# Nanobody mutations at the surface of YbaK

The nanobody covers a mixed surface of loops, helices and strands on the Cys-tRNA(Pro)/Cys-tRNA(Cys) deacylase YbaK from Planctomycetota. A loop tyrosine and several aliphatic side chains offer nonpolar contact there, among glutamates, lysines and an arginine. All structures and binding outcomes described here come from computation, and none has been measured.

Target sequence: MKIQEYLEQHGVSYQRHEHAPAYTAQEVAAEEHVSGNMLAKGVLVKADEDFVLCVLPASFKLDMEKVGQALKARRVRLADENELARCFPDAEVGAEPPFGSLYNLSTLVDRHLADNAEIVFQSGSHREVIRMHYADYASLVRPQVIDLAVRAC

Starting nanobody sequence: QVQLVESGGGLVQAGGSLRLSCAASGSTSGILIMGWYRQAPGKQRELVAAIDHRGKTDYADSVKGRFTISRGNAKNTVYLQMNSLSVEDTAVYYCAAYAPDGGGGGGGADDHLYWGQGTQVTVSS

Predicted starting complex, target first:
């Protein structure tokens, strides 16, 4: 199911914007003229035997030690390209929506993302973003909100 | 870390063709997407073409039908075939590689776009 269909089925208001192709979260923020603080990026990790989606602002980078501590995991690593493709079969690589509830993934959200009234994220395409209220995102995804990132300089 | 080396730039007449190459070396196992960007004098750097690890390509509208990105037999090399060049294609062309990485002590995650040094393409009328 595409993210737009998912949001519509749940009666969630959102805005859709197309942009020139962009591959990193920082590039998307520049294309959309939004702060990297409100652009959500998803990082798929494998914590021991489980996949967990870690969602954080584009202006931050994921701290794997904090993730391991929060999950009480012995080992945490990035998912590899095959694991990404299996978890997100309908998304372009690197444009995966940060929606664990849609993809049946446990979700952690960095606390700094929760400070935003609205968030922006890629819809599954390197040419498209969705903008929505954070409160609606959190209501759908029901993430654990924690400190899991450090600001990227 | 990843190092990217471009080659194949130069001077070409309008209507002509060039083929750019980029070779990646170092810790290349995490590269998910490779591509080409360009920056003309006085303009911001823009994406030209990209190819992911599954071979899916994307192009800027301004180059569709004229430029082709391809991957070599090993995924560490990409090529940009540029046909029907015009003076508006004059720019420094940069190879780029997207490789998610970890941050923090011993293995965090970080989105990182590695850049080559750039190769000049000049199209004369």

Numbering is sequential along each chain and follows no antibody scheme. Residues belong to the binder unless identified as the target's. Each candidate is made from and compared with the current lead, initially the starting design.

## Aspartate in place of Leu32, asparagine in place of Leu113

Leu32 in CDR1 rests against target Glu81 and Val93, and Leu113 in CDR3 against target Thr24. The candidate with both replaced ranks far worse, and no reliable pose emerges. Lost nonpolar contact and a carboxylate near target Glu81 are plausible causes.

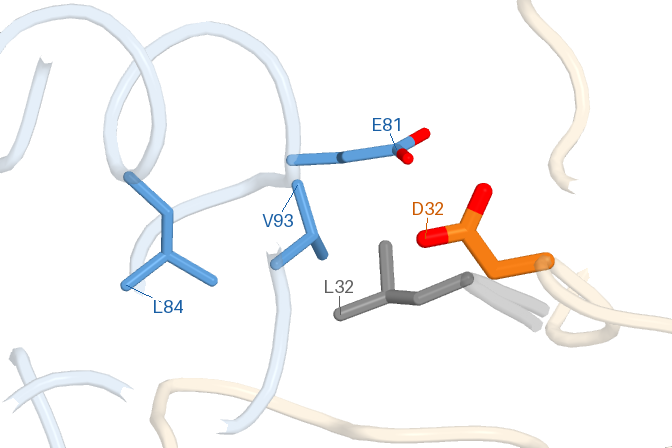
Aspartate (new, orange) in place of Leu32 (old, gray), with target Glu81, Leu84 and Val93 in blue. Dashes in these pictures mark polar contacts in a single prediction; the discussion ignores those that don't recur across predictions.

## Tryptophan in place of both Asp58 and Gly108

Asp58 in CDR2 touches target Pro21 and forms a salt bridge with target Arg127, while Gly108 in CDR3 grazes target Leu62, Asp63 and Met64. The predicted effect is negative, and the binding geometry becomes uncertain. Either the lost charge pairing or the added bulk could be responsible.

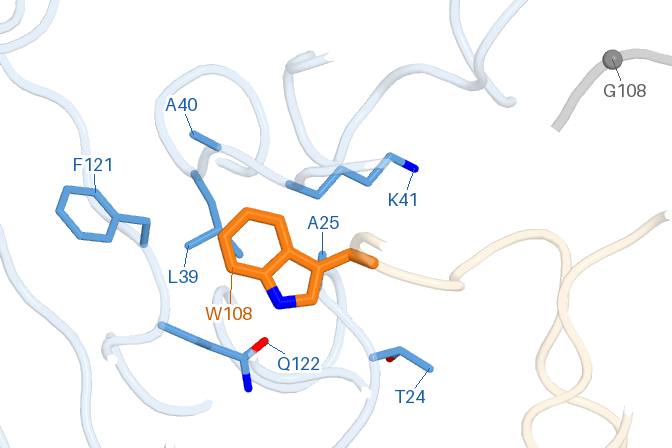
Tryptophan in place of Gly108, laid onto the earlier pose near target Thr24, Lys41 and Phe121.

## Tryptophan in place of Ala50

Ala50 in CDR2 sets its methyl group against target Tyr23. Enlarging it is predicted to be neutral. The indole keeps that contact and reaches target Glu92 and His126, while the pose shifts and Asp110 trades target Lys61 for target Gln26. The site apparently accommodates bulk without rewarding it.

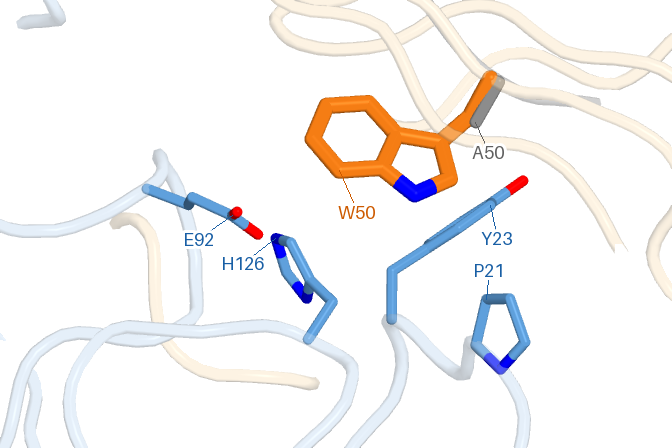
Tryptophan in place of Ala50, beside target Tyr23, Glu92 and His126.

## Arginine in place of Ile33, serine in place of Tyr98

Ile33 in CDR1 lies against target Tyr23, and Tyr98 in CDR3 lightly brushes target Tyr23, Thr24 and Gly94. The pair is predicted to be strongly deleterious, leaving no trustworthy pose. A long, charged side chain may fit poorly in the isoleucine's space, although neither mutation is tested alone.

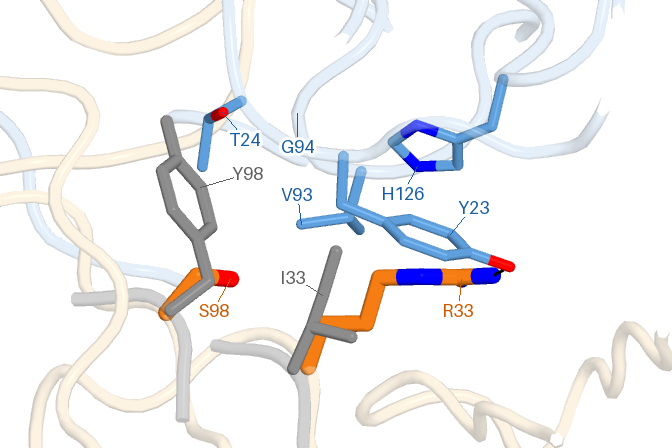
Arginine in place of Ile33 and serine in place of Tyr98, near target Tyr23, Thr24 and Val93.

## Tyrosine in place of Gly103, isoleucine in place of Asp111

Within CDR3, Gly103 has no stable partner, and Asp111 only skims target Ala25, Gln26 and Lys41. This candidate ranks better and becomes the current lead. In a shifted pose, Tyr103 meets target Leu78, while Ile111 makes no lasting contact. Covering the leucine with a ring could help, though this comparison cannot separate the mutations.

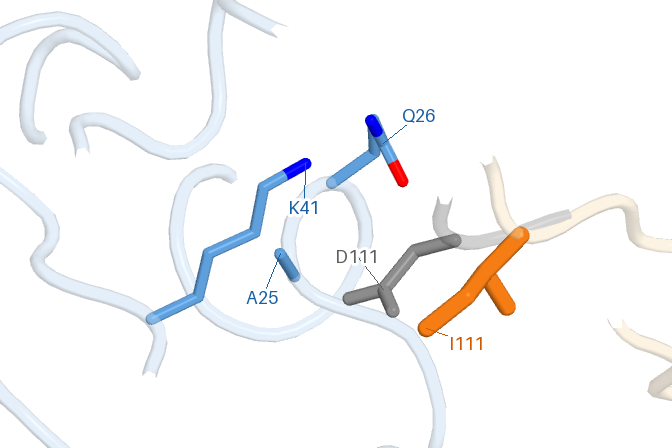
Isoleucine in place of Asp111, with target Ala25, Gln26 and Lys41.

## Arginine in place of Asp58, asparagine in place of Tyr98

Asp58 contacts target Pro21 and pairs with target Arg127, and Tyr98 now leans on target Thr24. The mutations are expected to reduce affinity sharply, and the complex cannot be placed with confidence. Charge reversal probably turns a salt bridge into repulsion, with an unknown contribution from the lost ring.

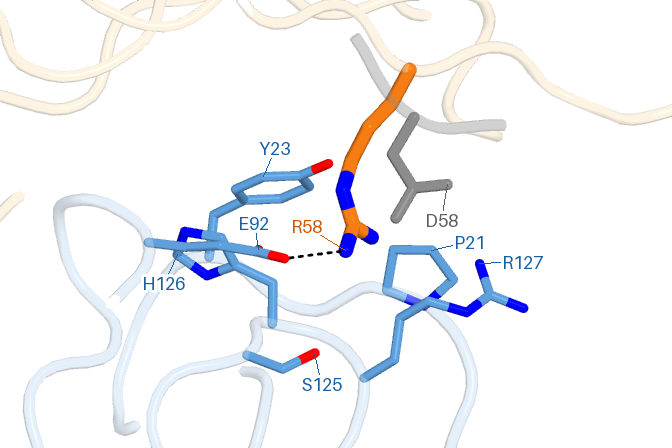
Arginine in place of Asp58, near target Pro21, Tyr23 and Arg127.

## Leucine in place of Asp52, phenylalanine in place of Gly106

Asp52 in CDR2 scarcely reaches target Val93, and Gly106 in CDR3 has no persistent contact. The candidate ranks worse. Leu52 only grazes target Tyr23 and His126, and Phe106 finds no steady partner. Hydrogen bonds appear elsewhere, but framework Tyr37 loses its packing against target Glu27. The added hydrophobic groups may bury too little surface to be useful.

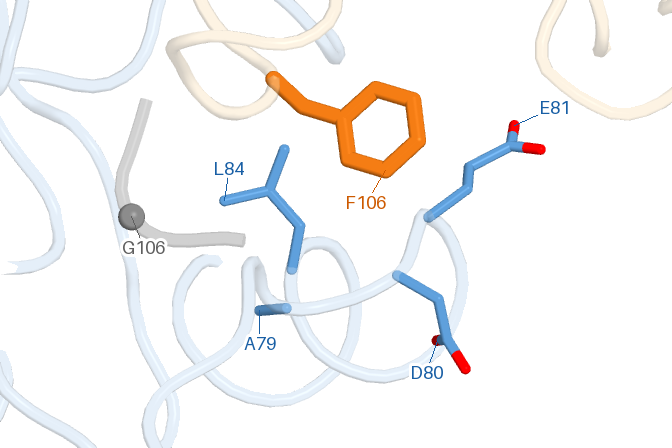
Phenylalanine in place of Gly106 near target Ala79, Glu81 and Leu84, with the old binder laid onto the new pose.

## Asparagine in place of Ala50, phenylalanine in place of Tyr103

Ala50 touches target Tyr23, and Tyr103 covers target Leu78. Together the mutations are predicted to be deleterious. Asn50 adds a hydrogen bond to target Tyr23, but the pose moves and Phe103 disengages. Tyr37 also loses target Glu27, and Tyr59 its backbone hydrogen bond to target Arg127. These losses may outweigh the new bond.

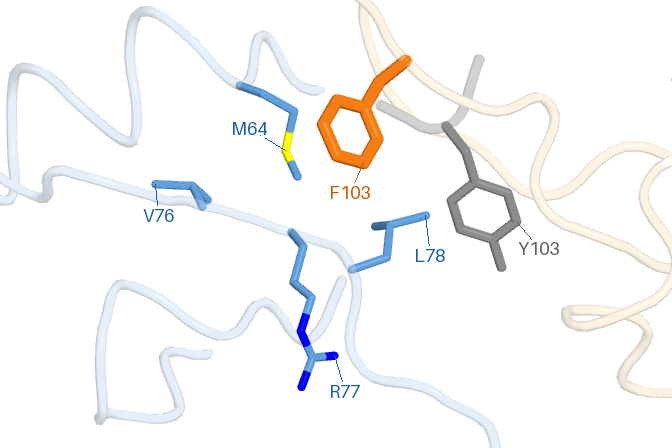
Phenylalanine in place of Tyr103, with target Met64, Val76 and Leu78.

## Aspartate in place of Ile111

Ile111 has no stable contact, and this mutation restores the starting residue. The ranking is essentially unchanged, so the current lead keeps isoleucine. Asp111 forms a salt bridge with target Lys61, perhaps too exposed to add much. Since this candidate differs from the start only by Tyr103, the tyrosine appears to account for the earlier gain.

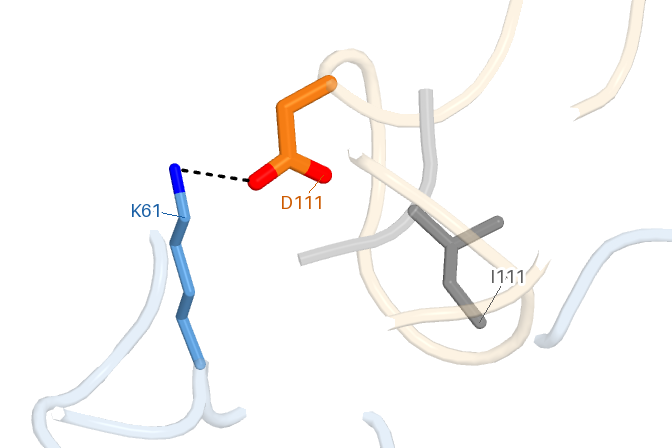
Aspartate in place of Ile111 near target Lys61, with the old binder laid onto the new pose.

## Serine in place of Asp52, leucine in place of Tyr98

Asp52 makes marginal contact with target Val93, while Tyr98 rests on target Thr24. The predicted effect is strongly negative. The pose shifts, leaving Ser52 without a steady partner and Leu98 just brushing target Tyr23 and Thr24. Contacts also form elsewhere, so these modest local losses do not readily explain so large a decline.

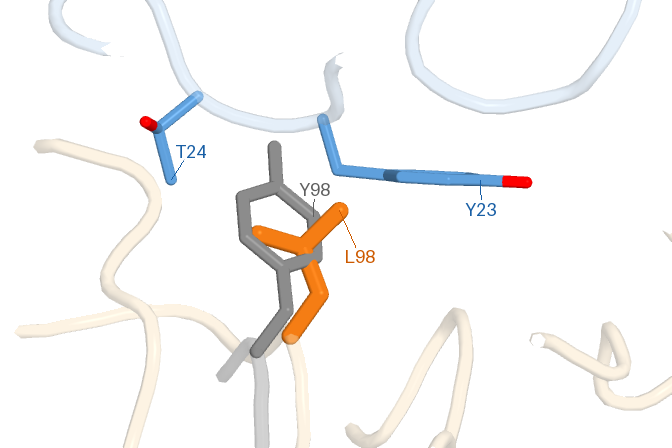
Leucine in place of Tyr98, beside target Tyr23 and Thr24.

## Serine in place of His53, tyrosine in place of Pro100

His53 in CDR2 lies against target Glu81 and Val93, whereas Pro100 in CDR3 has no consistent contact. The pair is expected to enhance affinity and is carried into the current lead. Ser53 hydrogen-bonds to target Glu81, and Tyr100 covers target Leu78 and Leu84. The pose adjusts, bringing Asp52 and Arg54 against target Val93. Both a compact donor beside the carboxylate and a ring over the leucines plausibly contribute.

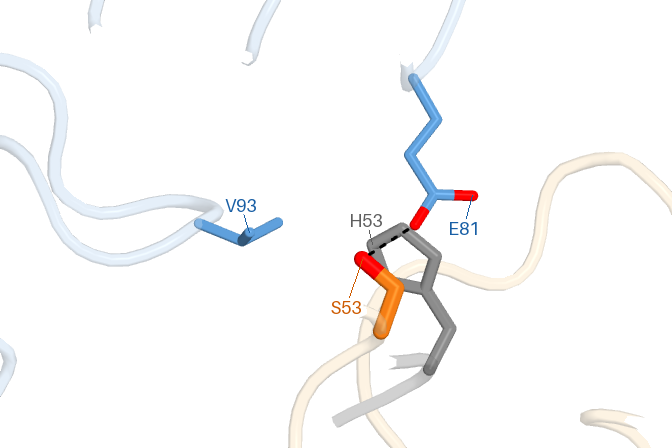
Serine in place of His53, with target Glu81 and Val93.

## Leucine in place of Ile33

Ile33, which sits against target Tyr23, is exchanged for its isomer. The candidate ranks far worse. Leu33 still touches the tyrosine, but Arg54 loses its packing with target Val93, as does Asp58 with target Arg127. Because size and hydrophobicity hardly change, isoleucine's beta-branched shape probably helps seat the surrounding interface.

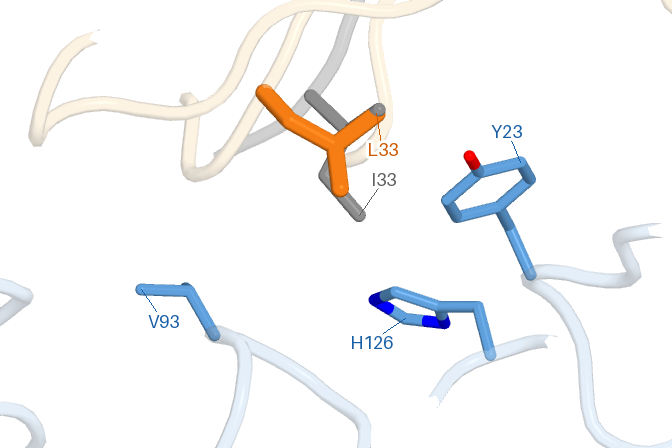
Leucine in place of Ile33, among target Tyr23, Val93 and His126.

## Tryptophan in place of Leu32, valine in place of Arg54

Leu32 contacts target Glu81 and Val93, and Arg54 in CDR2 lies along target Ala85 and Val93. Reduced affinity is expected for this candidate. Trp32 additionally reaches target Leu84, but Val54 gives up target Ala85. In the altered pose, Tyr37 leaves target Glu27, which Tyr98 takes up, and Asp58 leaves target Pro21. Reshaping one edge may therefore unsettle another.

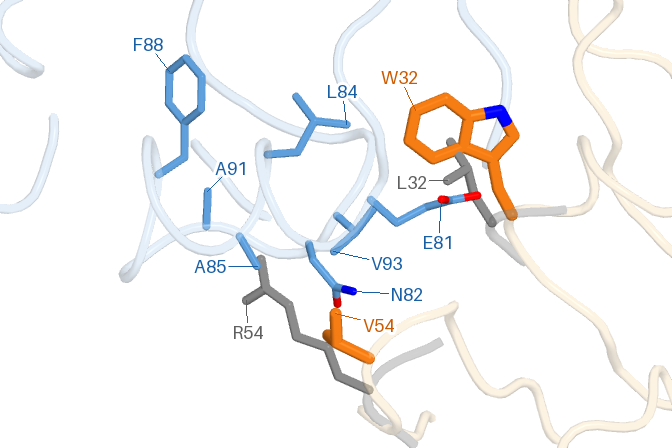
Tryptophan in place of Leu32 and valine in place of Arg54, near target Glu81, Leu84, Ala85 and Val93.

## Tyrosine in place of Arg54

Here Arg54, the partner of target Ala85 and Val93, changes alone. The mutation is predicted to be deleterious. Tyr54 keeps both contacts and hydrogen-bonds to target Asn82 and the backbone of target Glu81, so the contacts do not explain the result. Arginine's positive charge may suit this acidic neighborhood.

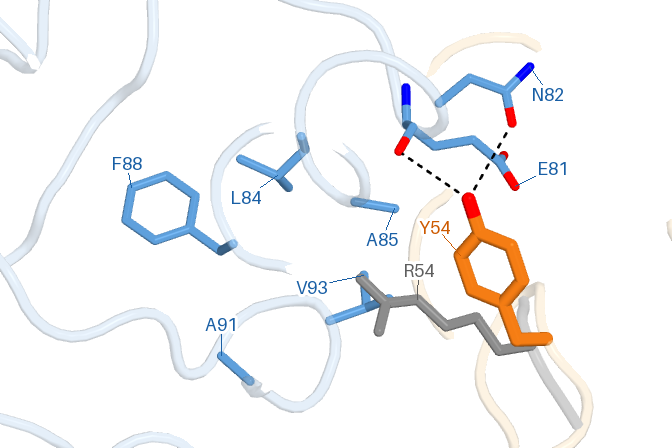
Tyrosine in place of Arg54, with target Glu81, Asn82, Ala85 and Val93.

## Leucine in place of Tyr98, glycine in place of Tyr103

Tyr98 touches target Tyr23 and Thr24, while Tyr103 no longer has a stable partner. The predicted effect is neutral, and the current lead stands. Leu98 merely grazes target Tyr23 and Gly103 remains free, but Tyr100 gains target Val43 and a hydrogen bond to the backbone of target Leu44. With Tyr100 engaged, the other two rings may be dispensable.

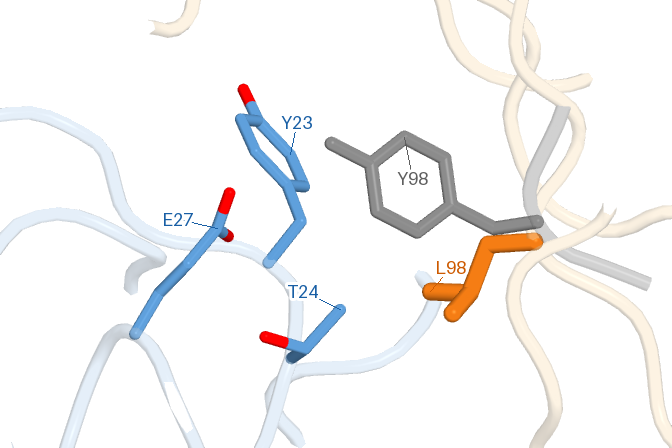
Leucine in place of Tyr98, near target Tyr23, Thr24 and Glu27.

## Aspartate in place of Ile111, with Ser53 and Tyr100 present

Ile111 still lacks a lasting contact. In this background, restoring aspartate is predicted to be beneficial, and the candidate becomes the current lead. Asp111 has no steady partner either, but the pose shifts and Tyr100 reaches target Val43 and the backbone of target Leu44. The effect may be indirect, through CDR3 conformation. Those same contacts arise in the preceding neutral candidate, so they are an incomplete explanation.

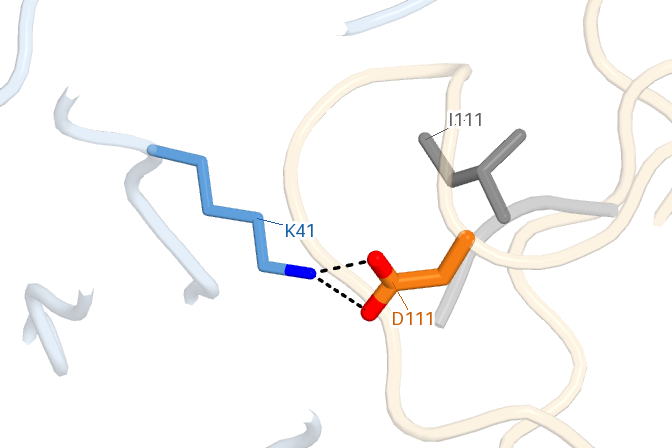
Aspartate in place of Ile111, with target Lys41.

## Phenylalanine in place of Asp58, tryptophan in place of Tyr103

Asp58 retains target Pro21 and its salt bridge to target Arg127, and Tyr103 skims target Lys61. This combination ranks worse. Phe58 keeps the proline contact and Trp103 finds target Met64, but the salt bridge is gone and Tyr37 loses packing against target Glu27. The missing charge is a likely cause, consistent with the other replacements of Asp58.

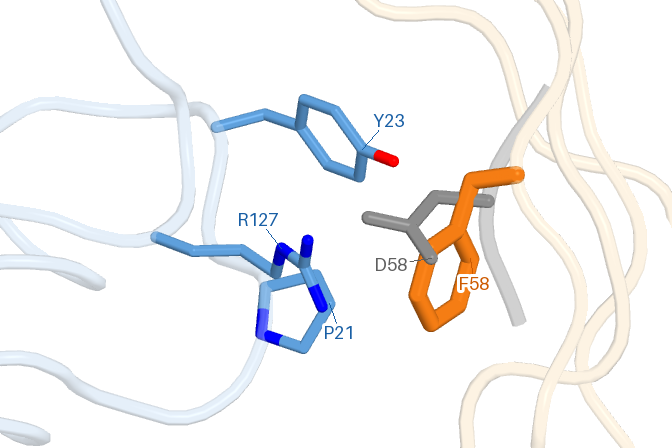
Phenylalanine in place of Asp58, beside target Pro21, Tyr23 and Arg127.

## Tryptophan in place of Tyr100, histidine in place of Gly107

Tyr100 covers target Val43, Leu78 and Leu84 and bonds to the backbone of target Leu44, while Gly107 in CDR3 brushes target Lys41. Predicted affinity is about the same, and neither mutation is kept. In a shifted pose, Trp100 retains only target Leu78 and Leu84, while His107 hydrogen-bonds to target Gln122 and Asp111 pairs with target Lys61. Gains and losses may cancel.

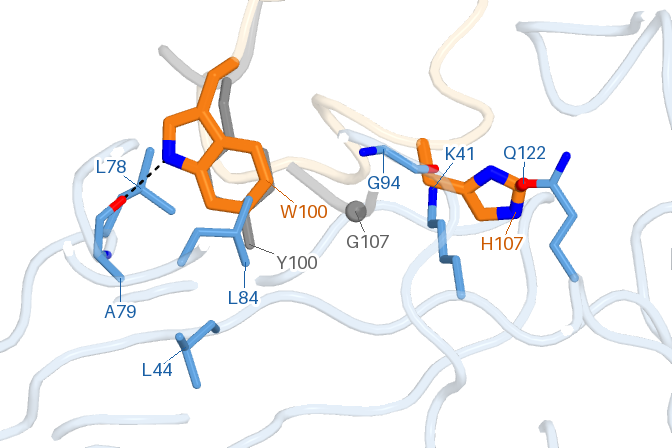
Tryptophan in place of Tyr100 and histidine in place of Gly107, near target Leu44, Leu78, Leu84 and Gln122.

## The resulting design and its interface

The best design overall carries serine in place of His53, tyrosine in place of Pro100 and tyrosine in place of Gly103. It ranks far better than the start, and its interface is predicted with moderate confidence.

Final sequence: QVQLVESGGGLVQAGGSLRLSCAASGSTSGILIMGWYRQAPGKQRELVAAIDSRGKTDYADSVKGRFTISRGNAKNTVYLQMNSLSVEDTAVYYCAAYAYDGYGGGGGADDHLYWGQGTQVTVSS

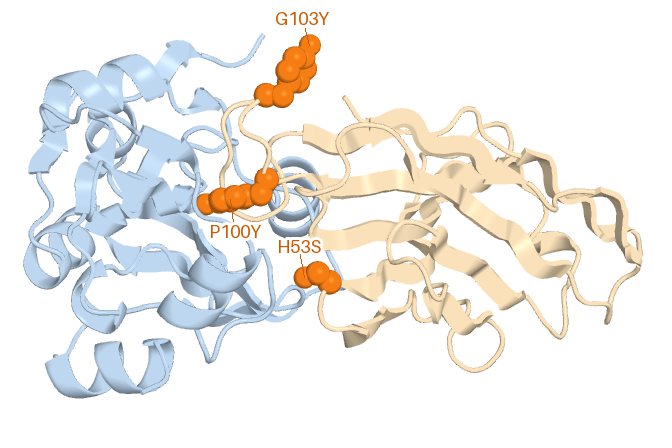
The final complex, with the target pale blue, the binder pale orange and side chains that differ from the start as orange spheres.

The predictions favor closely fitted nonpolar contacts: isoleucine at position 33 against target Tyr23, leucine at 32 beside target Val93, and an aromatic ring at 100 over target Leu78 and Leu84. Around these they favor complementary polar groups, with Ser53 bonded to target Glu81, Asp58 paired with target Arg127, and Asp52 and Arg54 retained. Of these positions, only 33 and 54 are tested singly. Tyr37, Leu47 and Lys56 also engage the target but are never varied.

Other predicted preferences depend on context. Tyr103 appears helpful before Tyr100 is present, whereas aspartate at 111 outranks isoleucine only alongside Ser53 and Tyr100. The predictions argue against altering the branching at 33, removing the charges at 52, 54 or 58, and adding bulk merely to touch more of the target.